Scientist: The target is the phage head completion protein (GPL) from Desulfoluna: MPGFTGISNQIDPTAVVKNAPFWPDINLAEFQAAYRLPPDYSDGLLKDRLSLAMLWANGELKGFQHEQQQTGVQTLDEVPVDDGERLGGVHPKVMHYTRAVCCHAKALLLADYATLHRRNDAQADTMESPEAADRWRSESFAALSQIRESLSIMVEAL

The starting minibinder is: MKLSLKAKLKIYELANEYEDKLNEELEEKGIEPKPPLILIFFLEKNGEDDVPIQGEVDEKNKIARKLKKKYQKELKKEVKKLIKKQ

Colleague: All structures and binding effects here are computed predictions, not experimental findings.

Scientist: Estimate whether L9I improves, impairs or maintains binding.

Colleague: It likely maintains it. In the binder's first helix, L9 rests against target E30, whereas isoleucine meets target A33. The binder shifts, bringing its I38 onto target Y35 and taking its P35 off target W136, so gains and losses may cancel. The parent sequence, our best so far, stays.

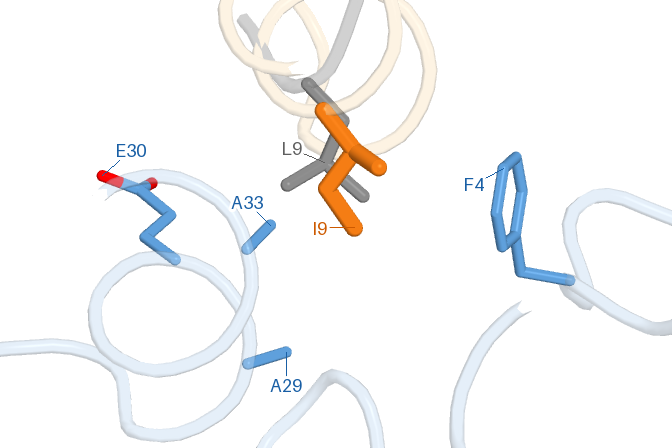
L9I near target A29, E30 and A33, with the old side chain gray, the new one orange and target residues blue. Here and below, any dashes link polar atoms that lie close in one sampled model; some don't hold up in repeat predictions, and the text doesn't count them.

Scientist: Is the E44D variant predicted to bind less well than the parent sequence?

Colleague: Yes, weaker binding is predicted, and no reliable pose emerges. E44, in the binder's second helix, has no consistent target contact to lose. Aspartate is less suited to helices, which might matter.

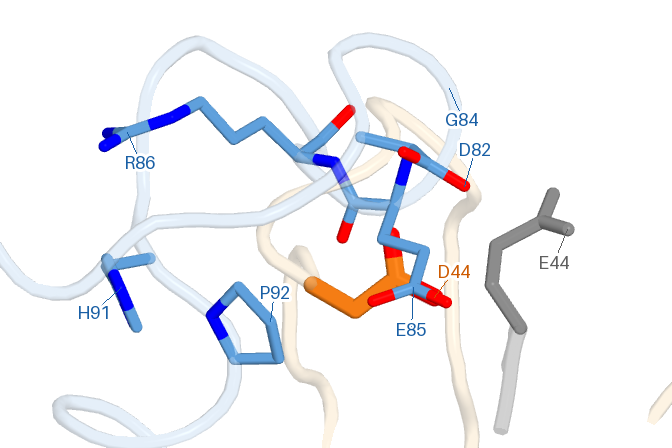
E44D overlaid on the parent's pose, near target E85, R86 and H91.

Scientist: Could L5T/L9I boost the predicted affinity?

Colleague: Yes, it likely does. In the binder's first helix, L5 lies against target P13 and E30; threonine keeps the E30 contact and adds a hydrogen bond to it, while binder Y12 loses its own. I9 now spans target A29, E30 and A33. Since L9I alone ties, the gain probably comes from threonine's hydroxyl suiting that carboxylate, or from the pairing. This becomes the parent sequence.

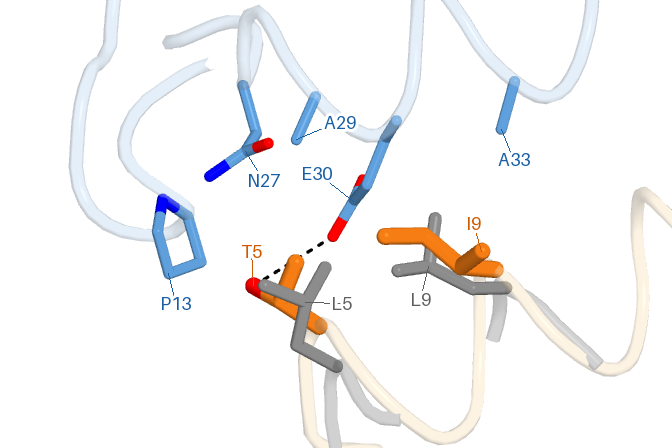
L5T/L9I beside target P13, A29, E30 and A33.

Scientist: Tag Y12M as better, worse or a tie.

Colleague: Worse, by prediction, with no dependable pose. The binder's Y12 covers target E30 and A34 from the first helix. Flexible methionine probably cannot replace that broad, rigid ring.

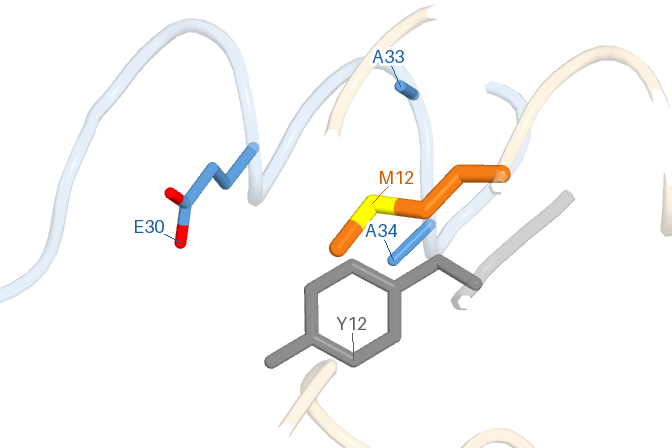
Y12M beside target E30, A33 and A34.

Scientist: Verdict on D50Y/P52S?

Colleague: Predicted to be strongly detrimental, leaving the placement uncertain. Neither of these binder loop residues holds a steady target contact in the parent, so contacts don't explain it. Losing a charge and a stiff proline might unsettle the loop.

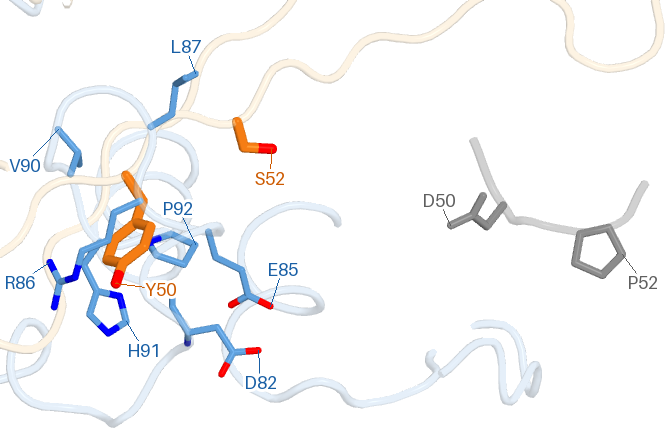
D50Y/P52S overlaid on the parent's pose, near target R86, L87 and H91.

Scientist: Is E48Q likely to harm binding?

Colleague: No, it is likely neutral. The binder's E48 sits in a loop with no lasting target contact, and glutamine only grazes target Q146. A shift brings binder E44 against target M95, without evident benefit. The parent sequence stands.

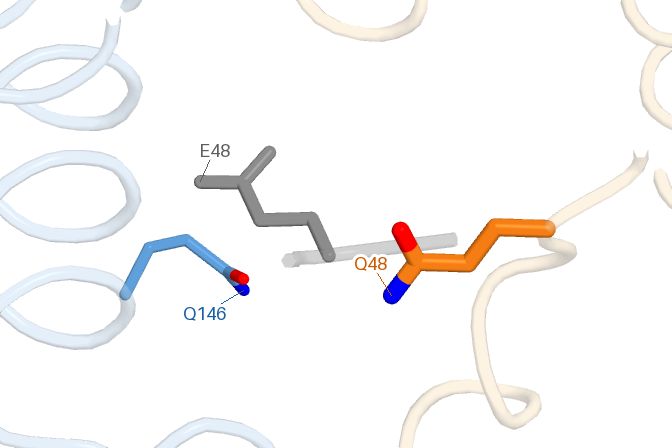
E48Q near target Q146, with the parent overlaid on the variant's pose.

Scientist: What would you estimate for F41Q/D50Y?

Colleague: It likely impairs binding, and the pose is unresolved. F41, in the binder's second helix, leans on target M95, a nonpolar partner that glutamine should suit less well. Binder D50 has no steady partner, but either change could be responsible.

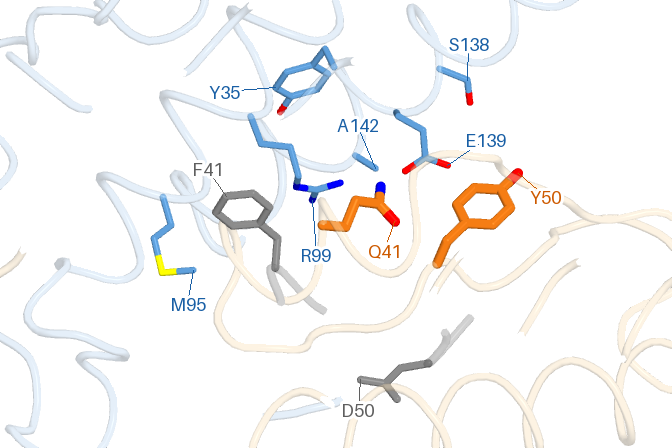
F41Q/D50Y overlaid on the parent's pose, near target Y35, M95 and R99.

Scientist: Is T5L/F41N expected to bind less well than the parent?

Colleague: Yes, weaker binding is expected, again without a trustworthy pose. Leucine cannot make the binder's T5 hydrogen bond to target E30, and asparagine lacks the ring that F41 sets against target M95. The two effects can't be separated.

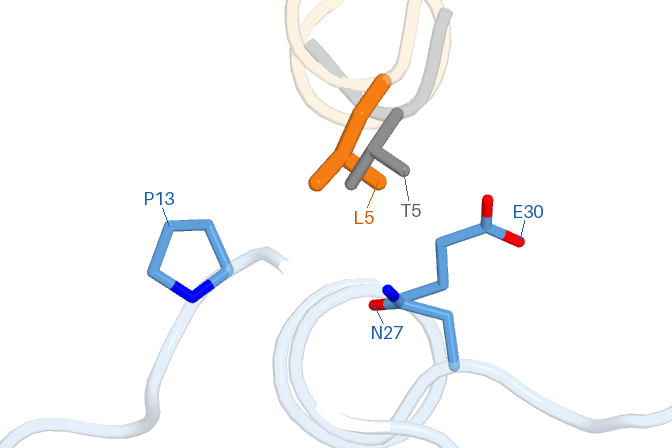
The T5L change beside target P13, N27 and E30.

Scientist: Could K45A strengthen the modelled binding?

Colleague: Yes, it likely does. Neither lysine nor alanine at this position in the binder's second helix makes a steady target contact, though the pose moves. Alanine favors helices, so the benefit may be indirect. K45A joins the parent sequence.

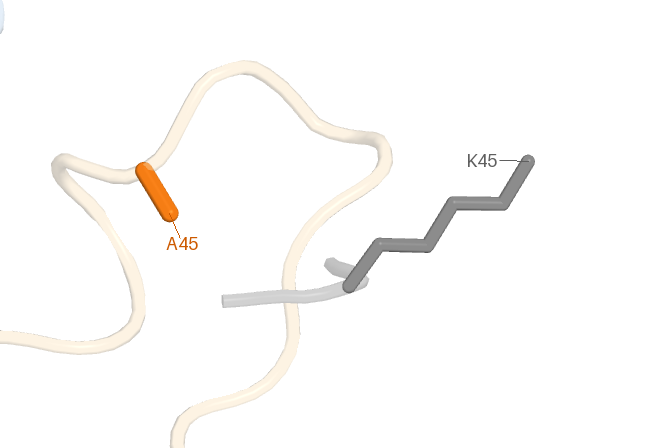
K45A, with the parent overlaid on the variant's pose and no target residue close enough to show.

Scientist: Better, worse or a tie for F41Q alone?

Colleague: Predicted to be far worse, with no convincing pose. In this parent, the binder's F41 lies against target R99. An aromatic face pairs well with arginine, and glutamine seems a poor substitute.

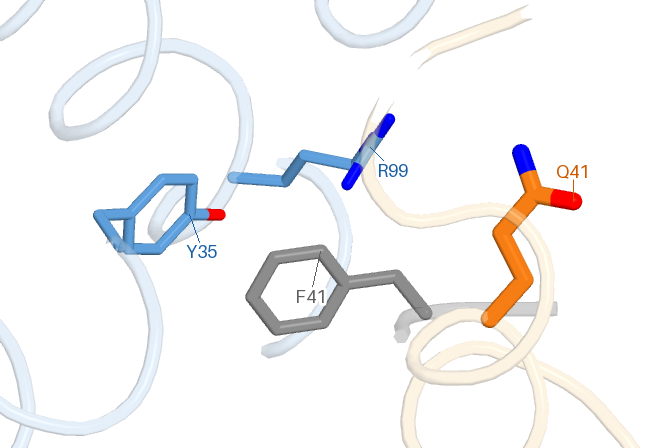
F41Q beside target Y35 and R99.

Scientist: And the verdict on L37N/I38V?

Colleague: Predicted to be beneficial. In the loop before the binder's second helix, L37 touches target Y35 and W136. Asparagine keeps the W136 contact and hydrogen-bonds to the backbone of target A34. Position 38 has no steady contact before or after.

As the pose adjusts, binder T5, P36 and N46 gain contacts with target P13, E139 and L87 respectively, while binder L3 leaves target G88 and I9 leaves target E30. The new hydrogen bond is a plausible cause, though neither change is tested alone. Both enter the parent sequence.

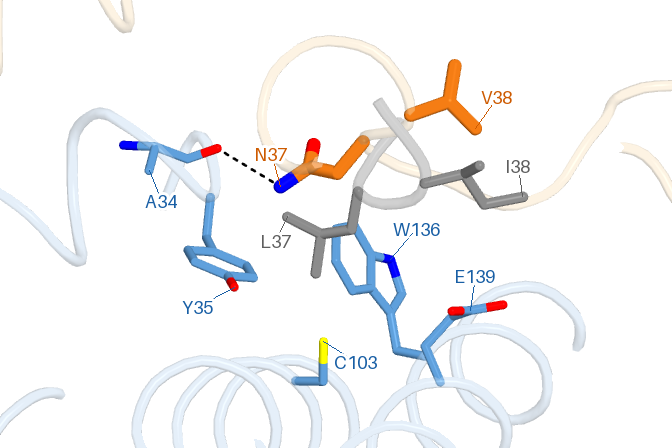
L37N/I38V beside target A34, Y35 and W136.

Scientist: Is N46S/P52M likely to be harmful?

Colleague: Yes, likely very harmful. The binder's loop residue N46 rests on target L87, which the shorter serine misses; position 52 has no steady contact either way. The binder shifts, its N37 loses both target partners, and its P36 leaves target E139. A new salt bridge from binder E19 to target R36 apparently cannot compensate.

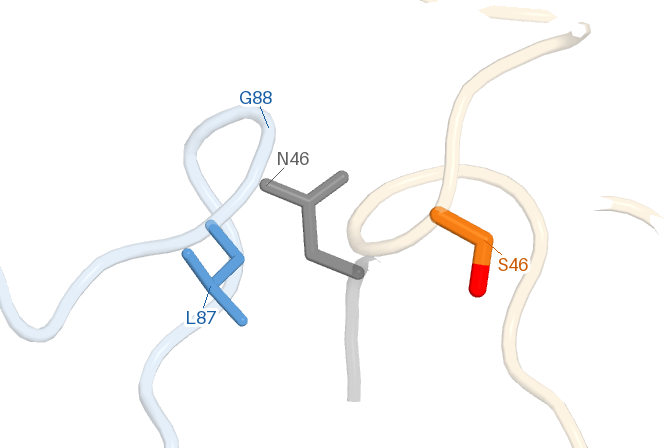
The N46S change near target L87 and G88.

Scientist: Estimate the effect of T5L/N37I.

Colleague: It likely impairs binding severely. Leucine at binder position 5 touches target P13, A29 and E30 but forfeits the hydrogen bond to E30. Isoleucine at 37 loses both the bond to target A34 and the W136 contact. Other packing rearranges, with gains and losses. I infer that nonpolar bulk cannot replace these hydrogen bonds, without knowing which matters more.

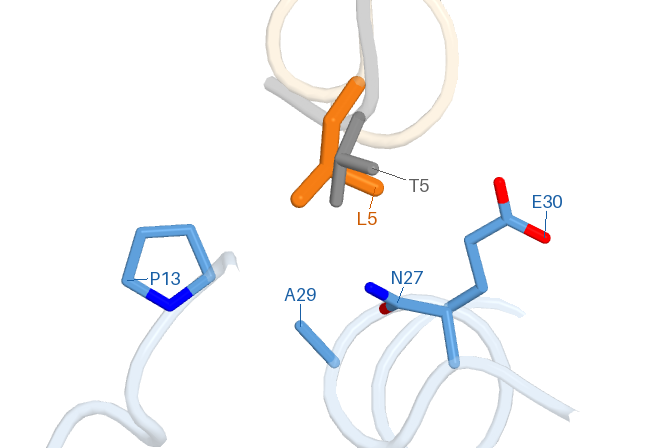
The T5L change beside target P13, A29 and E30.

Scientist: Is weaker binding predicted for E48K?

Colleague: No, better binding is predicted. In this binder loop, glutamate has no steady partner and lysine merely brushes target L87, which explains little. Positive charge may suit the target's acidic residues, since simply removing the negative charge with E48Q tied in an earlier parent. E48K is carried forward.

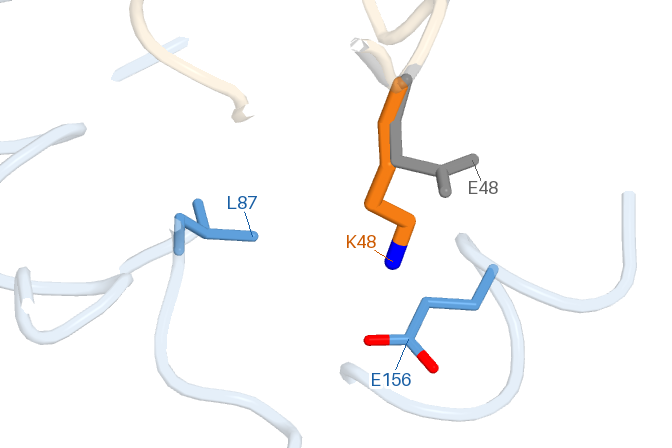
E48K near target L87 and E156.

Scientist: Could K6M/N16E boost the computed affinity?

Colleague: No, it likely reduces it greatly, and no firm pose remains. Both sit in the binder's first helix. K6 has no regular target contact, but N16 hydrogen-bonds to the backbone of target A33 and both bonds to and packs against target R36. Glutamate might attract arginine, yet its side chain cannot donate a hydrogen bond to a backbone carbonyl. That makes N16E the likelier cause, though it is not isolated.

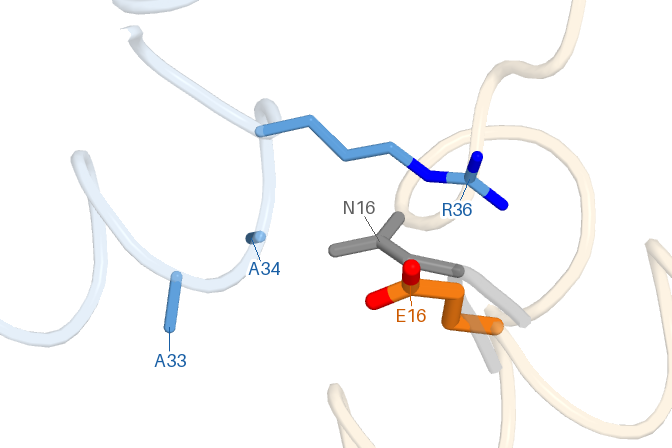
The N16E change beside target A33, A34 and R36.

Scientist: How would you tag F41L/K48R?

Colleague: Far worse, in the predictions. The binder's F41 now nestles against target Y35, R99 and C103, with its backbone hydrogen-bonded to R99; leucine holds none of this. Binder R48 gains a salt bridge to target E149, but the pose shifts, separating binder P36, E44 and D50 from target R135, M95 and R99 respectively. Losing the ring may be the main cost, although arginine could also draw the loop out of place.

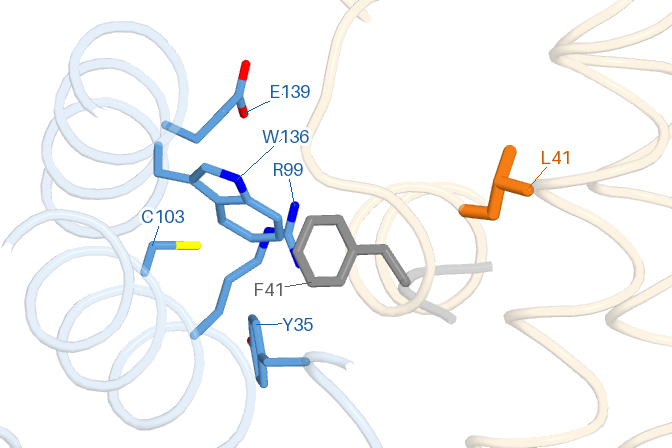
The F41L change beside target Y35, R99 and C103.

Scientist: Verdict on F41Q in the current parent?

Colleague: Predicted to be strongly detrimental. Glutamine still touches target R99 but loses target Y35, C103 and the backbone hydrogen bond. The binder moves, and its D50 salt bridge to R99 breaks. As a lone change, this suggests the ring both fills the site and positions the following loop.

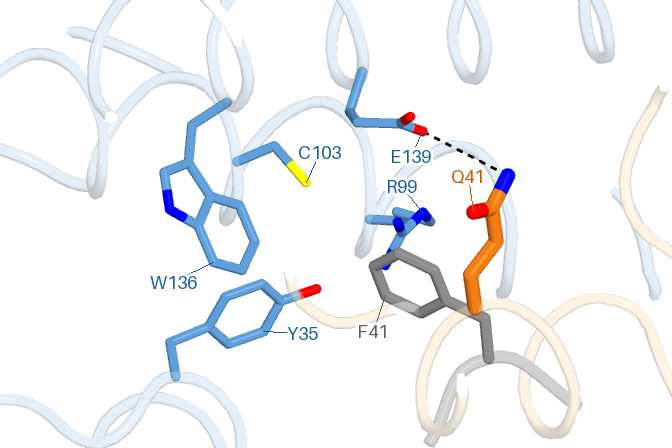
F41Q beside target Y35, R99 and C103.

Scientist: Is D50Y/P52S likely to harm this parent?

Colleague: Yes, likely by a wide margin, with no credible pose. The binder's D50 now forms a salt bridge with target R99, which tyrosine cannot make; P52 still has no steady contact. The pair also fared badly before that bridge appeared, so loop shape may matter too.

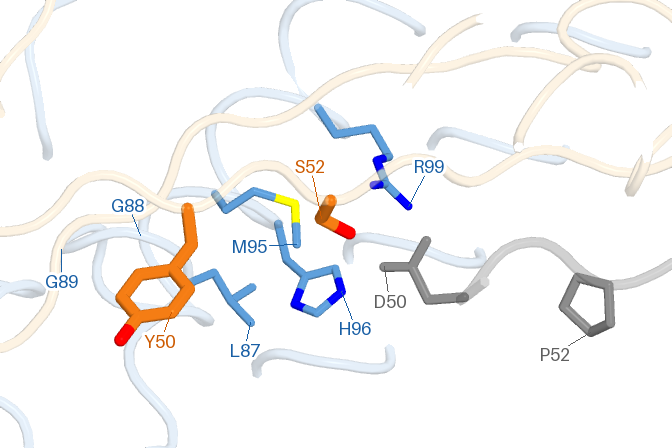
D50Y/P52S overlaid on the parent's pose, near target M95, H96 and R99.

Scientist: Which design comes out best overall?

Colleague: The one carrying L5T/L9I/L37N/I38V/K45A/E48K, predicted to bind far better than the start, with a confidently modelled interface: MKLSTKAKIKIYELANEYEDKLNEELEEKGIEPKPPNVLIFFLEANGKDDVPIQGEVDEKNKIARKLKKKYQKELKKEVKKLIKKQ

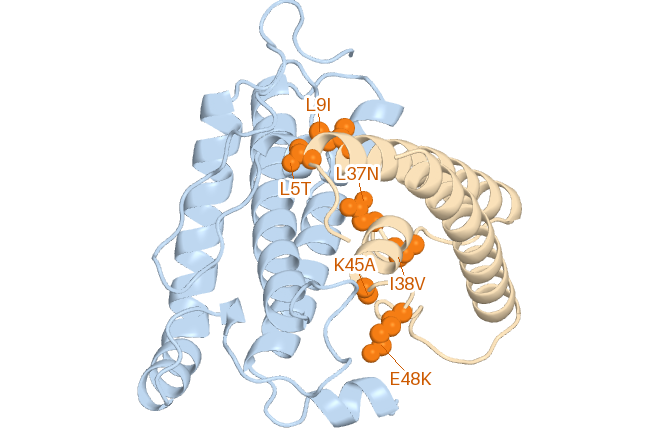
The final complex, with the target pale blue, the binder pale orange and side chains that differ from the start as orange spheres.

Scientist: What does this target want from a binder?

Colleague: Along the binder's first helix, the predictions favor a small hydrogen-bonding T5 and a positive K8 facing target E30, nonpolar I9 over target A29 and A33, and aromatic Y12 reaching target A34. The amide of binder N16 links target A33 and R36, and acidic D20 pairs with that arginine.

Further along, they favor binder P35 and P36 against the target's R135, W136 and E139 patch, polar N37 bonding to the backbone of target A34, and especially the F41 ring against target Y35, R99 and C103. Binder E44, N46 and D50 meet target M95, L87 and R99 respectively, while A45 and K48 seem to help indirectly.

The predictions argue against losing the rings at binder positions 12 and 41 or shortening E44. Less certainly, since these changes come in pairs, they also disfavor nonpolar replacements at 5 and 37, an acid at 16, and disturbing N46, D50 or P52.